# A helical minibinder against a bacterial putative restriction endonuclease domain

A phenylalanine on a β-strand provided the only benzene ring at the binding site of this target, a bacterial putative restriction endonuclease domain-containing protein. The site also included a helical serine and leucine, several loop residues, and a strand of mixed polar and hydrophobic side chains.

Target sequence: MKWQEVIEHPSLQDLPFKIELNEYGKIEMSPASNRHGRLCNKISLIFVESGKEGEIYLRCSIDTRKGVKVADVAWSYPTFFAEYGEMTPLPVAPEICVEILSPSDSEREMAEKIDIYLAKGAQEVWLCDDDGNLRFYAPQGRIESSCIFPNFPRNILKN

Starting binder, 63 residues: SNLTIDELQELFLEHHRAVYGTDDGEMARIALKLFEDAKKDPLFAEQIPDIAEKLIELLRMAQ

Co-folded model of the target and the binder:
Amino acid sequence: MKWQEVIEHPSLQDLPFKIELNEYGKIEMSPASNRHGRLCNKISLIFVESGKEGEIYLRCSIDTRKGVKVADVAWSYPTFFAEYGEMTPLPVAPEICVEILSPSDSEREMAEKIDIYLAKGAQEVWLCDDDGNLRFYAPQGRIESSCIFPNFPRNILKN
Amino acid sequence: SNLTIDELQELFLEHHRAVYGTDDGEMARIALKLFEDAKKDPLFAEQIPDIAEKLIELLRMAQ
Repeated sequence: MKWQEVIEHPSLQDLPFKIELNEYGKIEMSPASNRHGRLCNKISLIFVESGKEGEIYLRCSIDTRKGVKVADVAWSYPTFFAEYGEMTPLPVAPEICVEILSPSDSEREMAEKIDIYLAKGAQEVWLCDDDGNLRFYAPQGRIESSCIFPNFPRNILKN
Repeated sequence: SNLTIDELQELFLEHHRAVYGTDDGEMARIALKLFEDAKKDPLFAEQIPDIAEKLIELLRMAQ
């Protein structure tokens, strides 16, 4: 299938799954918990509260060499949005892509997603674990804090 | 192996009964609707073996 067929398909609407495509055009489904949704919402709220100009995306679809991948949360500069807007899927990754880890996600699977988003143009990829701890990655490797949001908390659930 | 949609549906229901003791529930309703819709759409039917395998895997993890 192509992504346009997925987003228009009546049987694939309103499912309790995150839907992606692999490089062969096959559907991949991931269950999404209420905790996953709360973590996404908390991250988005912190982006808004920062006051930095940019756009926030939820379930952001990105065309990659490994199919269409969906970042749980993404953030872009205004210049990125001016060029790519609301294209679905985006042909280039937003500057920040965030993945919420579930207990079923392996470290290998997440490492592969980090590489895919960075190769597609993300400046940073963030991983959020089930305890709300953030890990930040740039093309050079893991970094201790975001260069774009240097005051973003390393744990989104504390205080 | 190349199971038909009806065979995949029965395989899913076997696993669902093993976990929940019934053919009913939210997961069952979602899966059965996907199988039903696939019978009407040949392009979507090509996705069903992979979807069914994933749903069965999720049931196995629930045991």

All structures and binding changes described here came from computational prediction, and none was measured.

In the starting model, the binder's second helix lay against target S11, P16 and F17. Its third helix ran from target H9 and M1 along the strand spanning G25 to P31. Each mutant was made from the best design so far, called the reference, and compared with it.

## 1. Q47I

Predicted affinity fell sharply with Q47I. In the third helix, binder Q47 had rested against target M1, K26 and I27 while hydrogen bonding to the backbone of G25 and I27. Isoleucine has no amide to make such bonds, a likely reason for the loss, although the mutant could not be placed reliably on the target.

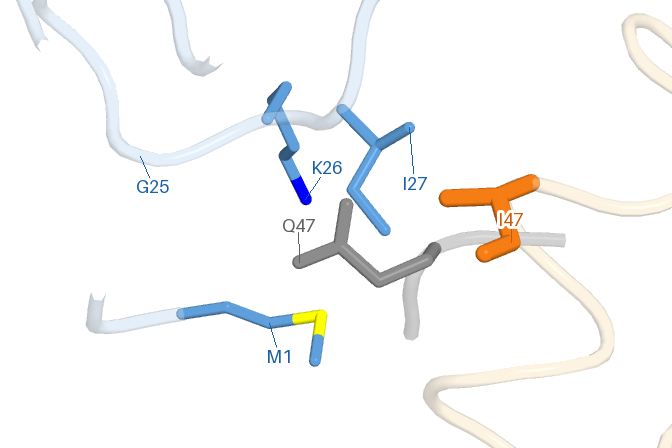
Q47I is shown with the old side chain in gray, the new one in orange, and target M1, G25, K26 and I27 in blue. In every panel, a dashed line is a polar contact in that particular model; the discussion ignores those that don't recur across predictions.

## 2. L34T

The L34T mutant ranked far worse than the reference. Binder L34, in the second helix, had lain against target S11. Threonine is shorter, more polar and less suited to a helix, so it may have weakened either that contact or the helix itself. The mutant's position was too uncertain to tell.

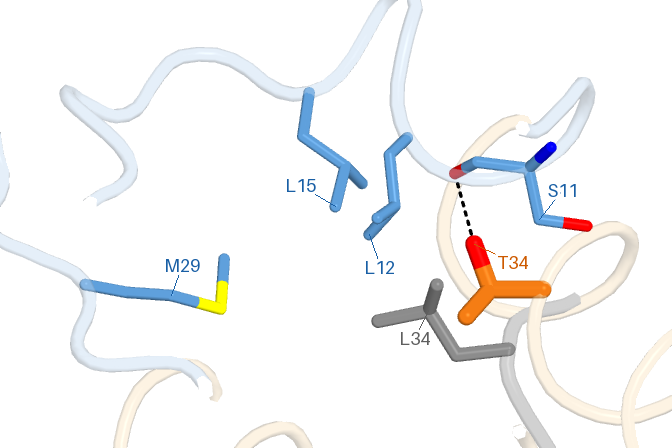
L34T is shown beside target S11, L12, L15 and M29.

## 3. L55G

L55G gave a poorer predicted binder. The leucine had extended from the third helix to target F17, a natural hydrophobic partner. No dependable binding arrangement emerged for glycine, which presumably left the ring less covered and made the helix more flexible.

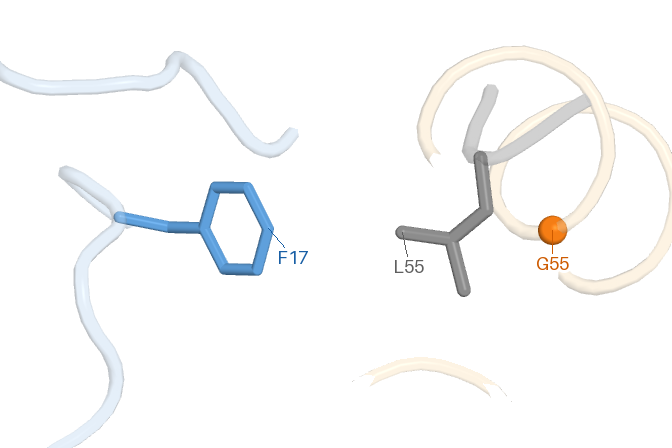
L55G is shown near target F17, with the mutant laid onto the reference pose.

## 4. F44V

F44V was expected to reduce affinity greatly. Early in the third helix, binder F44 had spread across target H9, S11 and L12. Valine may have been too short for this patch, and its β-branching is awkward in a helix, but the modelled complex was too doubtful to confirm either idea.

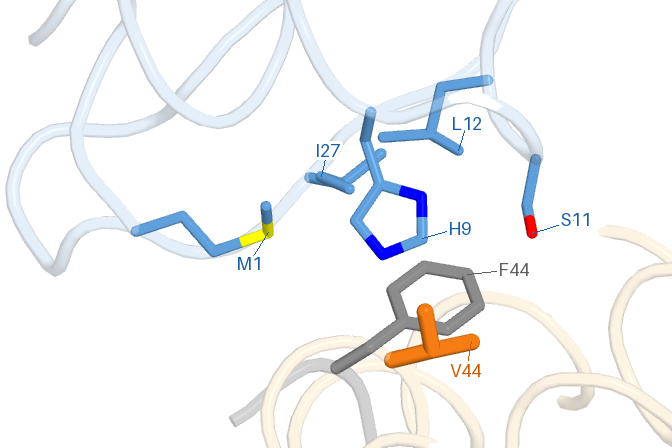
F44V is shown among target M1, H9, S11, L12 and I27.

## 5. D37K

With D37K, predicted affinity dropped steeply. Binder D37, in the second helix, had touched target S11 and formed a hydrogen bond with it. Lysine replaced a short acceptor with a long, positively charged donor, probably a poor match for that geometry. Where the mutant would sit remained unclear.

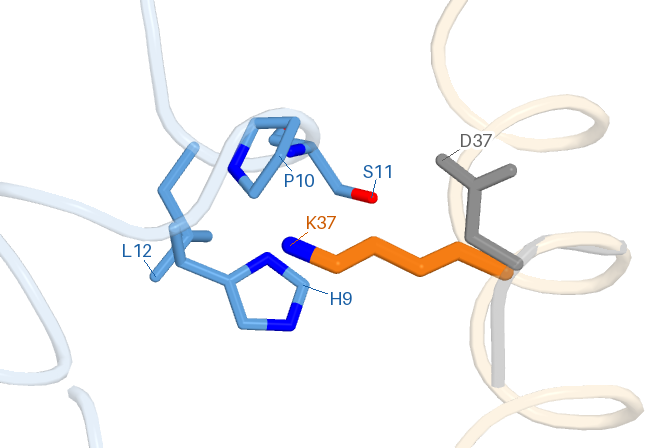
D37K is shown near target H9, P10, S11 and L12, with the mutant superimposed on the reference pose.

## 6. K54S

Predicted affinity rose sharply with K54S, and this mutant became the reference. Binder K54, in the third helix, had only grazed target M29. Serine settled against that residue and hydrogen bonded to its backbone, while binder L58 gained contact with target S30. A small hydroxyl side chain apparently let the helix fit closely against the strand and satisfy an exposed backbone group.

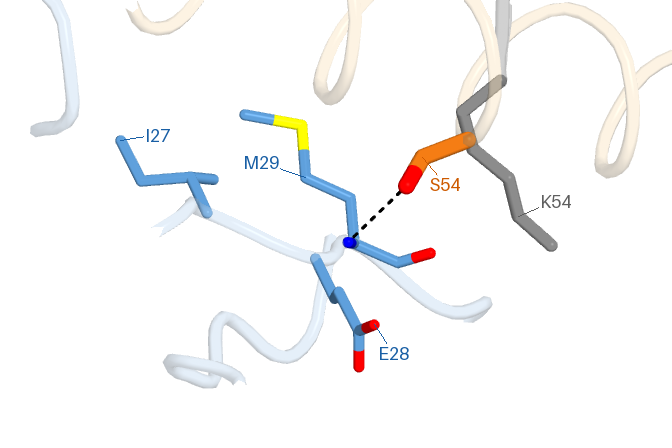
K54S is shown beside target I27, E28 and M29.

## 7. L58V

L58V ranked about level with the reference and was not kept. Late in the third helix, binder L58 had reached target F17, S30 and P31, whereas valine met only P31. The reduced contact did not explain the unchanged ranking.

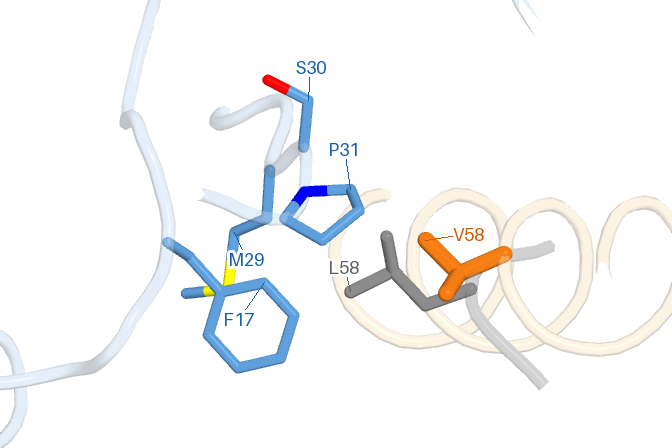
L58V is shown with target F17, M29, S30 and P31.

## 8. D37N

The D37N mutant was a poorer predicted binder. Asparagine preserved the hydrogen bond to target S11 but lost the close packing that aspartate had made there. Taken with D37K, this suggested that the site preferred a short, charged acceptor, for which even a similarly shaped amide was an imperfect substitute.

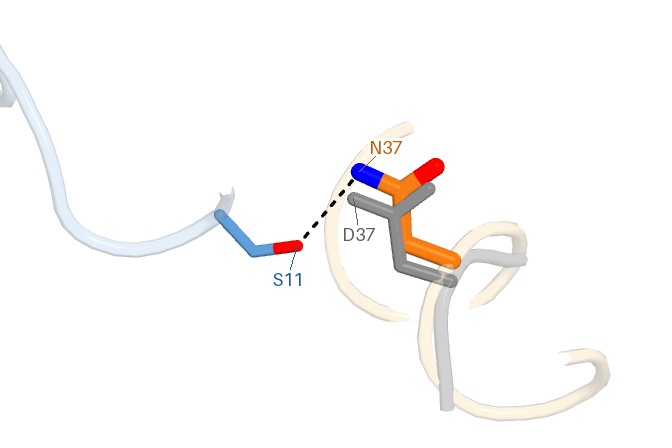
D37N is shown next to target S11.

## 9. L58R

L58R lowered predicted affinity. Arginine stayed against target S30 and P31 but left F17, and binder Q47 lost its bond to the backbone of target G25. Binder I30, L34 and S54 gained contacts with target L15, M29 and E28, respectively. These apparently did not offset the cost of a long, charged side chain in a largely nonpolar spot.

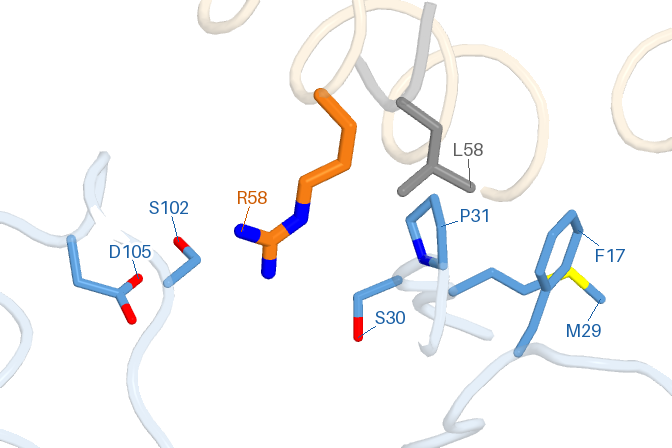
L58R is shown with target F17, M29, S30, P31, S102 and D105.

## 10. Q47L

Q47L ranked far worse. Leucine still touched target M1 and I27, but the K26 contact and the bonds to the G25 and I27 backbone disappeared. Binder S54 also lost its packing against target M29. Hydrophobic contact alone thus seemed unable to replace the glutamine amide.

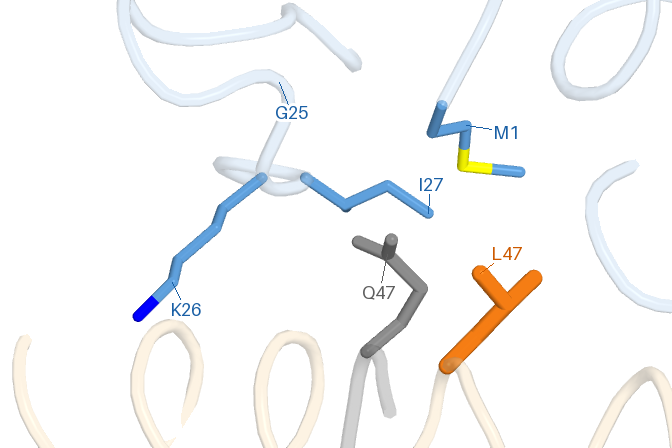
Q47L is shown among target M1, G25, K26 and I27.

## 11. L58I

L58I was expected to enhance affinity, and it joined K54S in the reference. Isoleucine retained leucine's contacts with target F17, S30 and P31 and added M29. Since these side chains are isomers, the benefit probably came from shape, with the branch nearer the backbone fitting the strand more snugly.

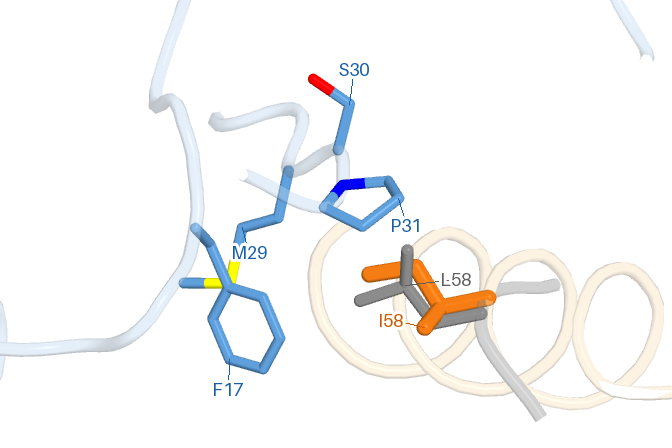
L58I is shown against target F17, M29, S30 and P31.

## 12. D50E

D50E left predicted affinity essentially unchanged, so the aspartate stayed. Both acids lay against target K26 from the third helix. The extra methylene altered neither the charge nor the partner, and a flexible lysine could plausibly accommodate either length.

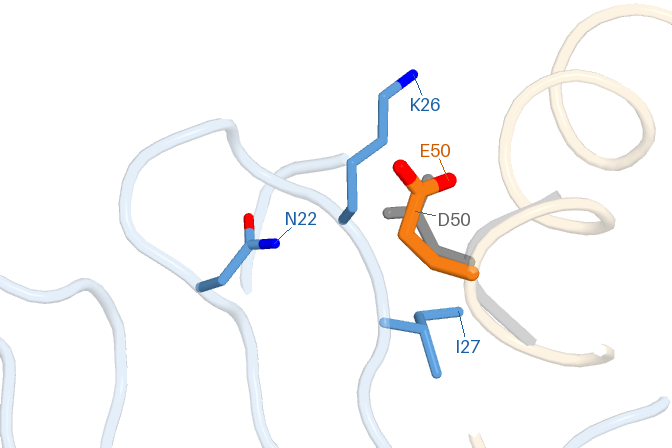
D50E is shown near target N22, K26 and I27.

## 13. I58A

The I58A mutant ranked worse. Alanine kept the contact with target P31 but gave up F17, M29 and S30, and binder M61 shifted from target P31 to S104. Valine had also touched only P31, without a penalty relative to leucine, so overall hydrophobic bulk may have mattered beyond the particular residues contacted.

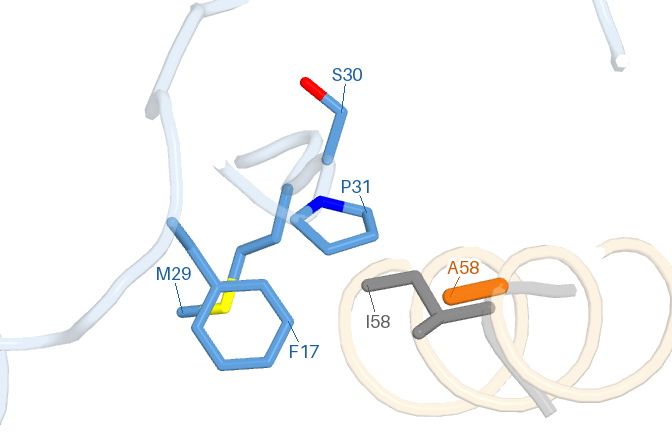
I58A is shown beside target F17, M29, S30 and P31.

## 14. L55Y

L55Y produced a much poorer predicted binder. Leucine had rested on target F17, and the tyrosine mutant yielded no trustworthy placement. Its polar hydroxyl, carried at the tip of a rigid ring, may have been hard to accommodate in these hydrophobic surroundings.

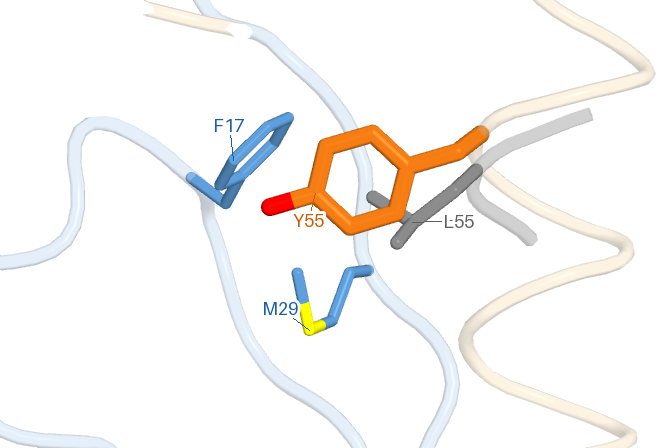
L55Y is shown with target F17 and M29.

## 15. D41G

Predicted affinity fell with D41G. Binder D41, in the loop between the second and third helices, only brushed target H9 in the reference, though it had hydrogen bonded there in the starting model. Glycine made no lasting target contact. Binder I30 gained target F17, while binder E46 lost a backbone hydrogen bond with target K26. A looser loop may have contributed alongside the lost side chain.

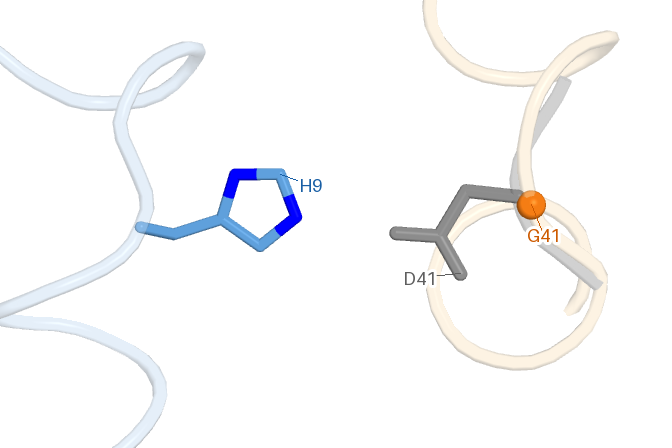
D41G is shown next to target H9.

## 16. F44L

F44L gave a better predicted binder and was carried forward with K54S and L58I. Leucine kept target H9 but relinquished S11 and L12, and binder E46 lost its backbone hydrogen bond with target K26. Meanwhile, neighboring binder L43 came against target M1 and E5. Leucine may have allowed this end of the helix to settle better while retaining a reach that valine lacked.

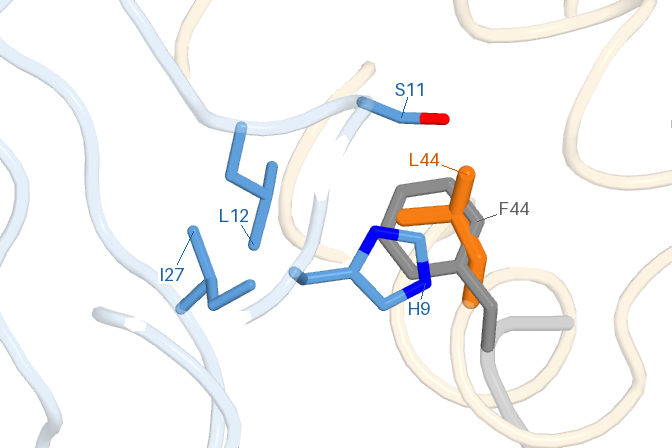
F44L is shown among target H9, S11, L12 and I27.

## 17. Q47F

Q47F was expected to reduce affinity severely. The ring touched target M1 and I27 but lost K26 and the bonds to the G25 and I27 backbone. Binder L43 also parted from target M1, and binder M61 from target P31. Every hydrophobic replacement tried here had fared badly, pointing to the amide's hydrogen bonds as the important feature.

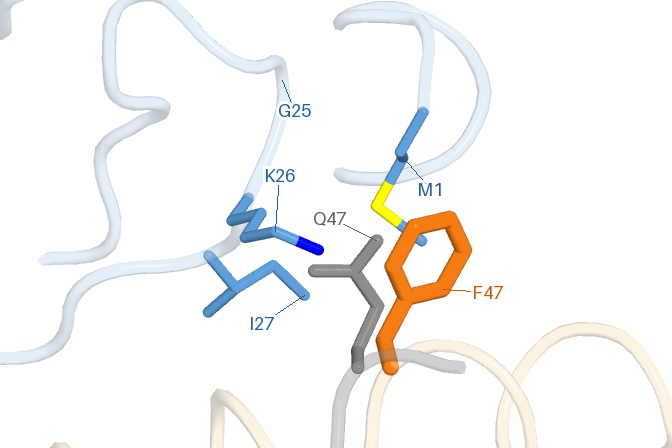
Q47F is shown with target M1, G25, K26 and I27.

## 18. S54M

S54M ranked below the reference. Methionine stretched across target I27, E28 and M29 but lacked serine's bond to the M29 backbone. Binder E46 regained its backbone bond with target K26, whereas binder D50, I58 and M61 lost target K26, S30 and P31, respectively. Like the original lysine, this long side chain may have held the helix away from the strand.

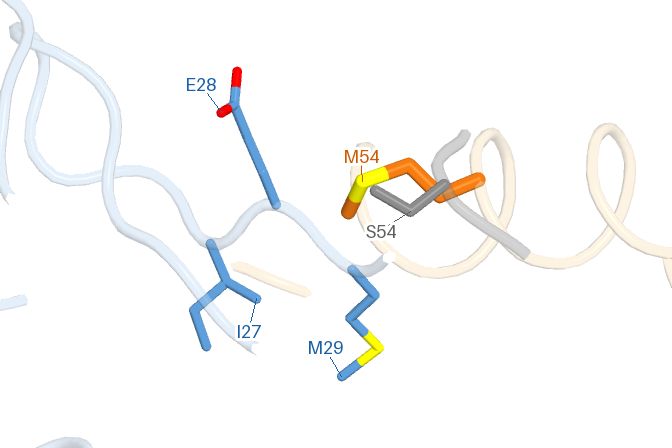
S54M is shown alongside target I27, E28 and M29.

## 19. L55F

Predicted affinity held about steady with L55F, and the leucine was retained. Phenylalanine kept target F17 and added M29. However, binder M27 lost target F17, binder L34 lost target L15, and binder M61 moved from target P31 to S104, so gains and losses may have cancelled. Tolerance of this ring suggested that tyrosine's hydroxyl had been the difficulty, although those mutants also differed at position 44.

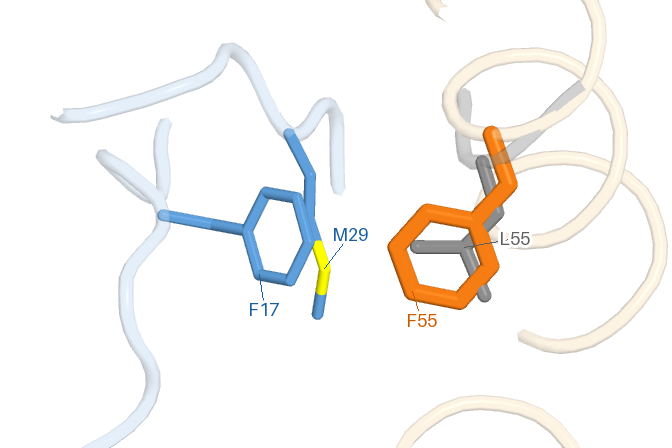
L55F is shown beside target F17 and M29.

## The resulting design

The best design combined K54S, L58I and F44L. It ranked far better than the starting binder, and its interface was predicted with confidence.

Final sequence: SNLTIDELQELFLEHHRAVYGTDDGEMARIALKLFEDAKKDPLLAEQIPDIAESLIEILRMAQ

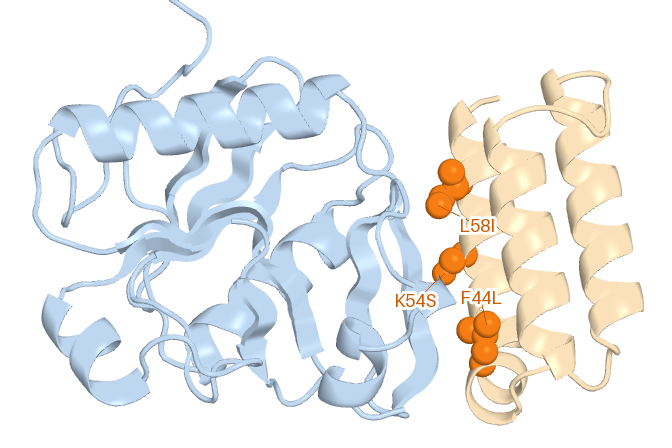
The whole final complex is shown with the target in pale blue, the binder in pale orange, and the side chains that differ from the start as orange spheres.

## What the predictions favored

Along the target strand, the predictions favored polar side chains that could bond to its backbone: binder Q47 for target G25 and I27, and the small S54 for target M29. Hydrophobic replacements at 47 and long side chains at 54 were the choices to avoid. In the final model, binder I51 lay against target I27 and M29, while E46 formed a salt bridge with target K26. Either acid served at binder position 50.

Around target F17 and P31, the preference was for well-fitted nonpolar residues. Isoleucine ranked best at binder position 58, where alanine and arginine lowered predicted affinity. Position 55 accepted leucine or phenylalanine, but glycine and tyrosine were disfavored. Binder M27 and I30 also covered target F17, though neither was varied.

Near target H9 and S11, the predictions favored leucine at binder positions 34 and 44, with large penalties for the shorter, β-branched residues tried there. They also favored aspartate over glycine in the loop at 41, and aspartate over asparagine or lysine at 37, where its carboxylate could accept a hydrogen bond from target S11.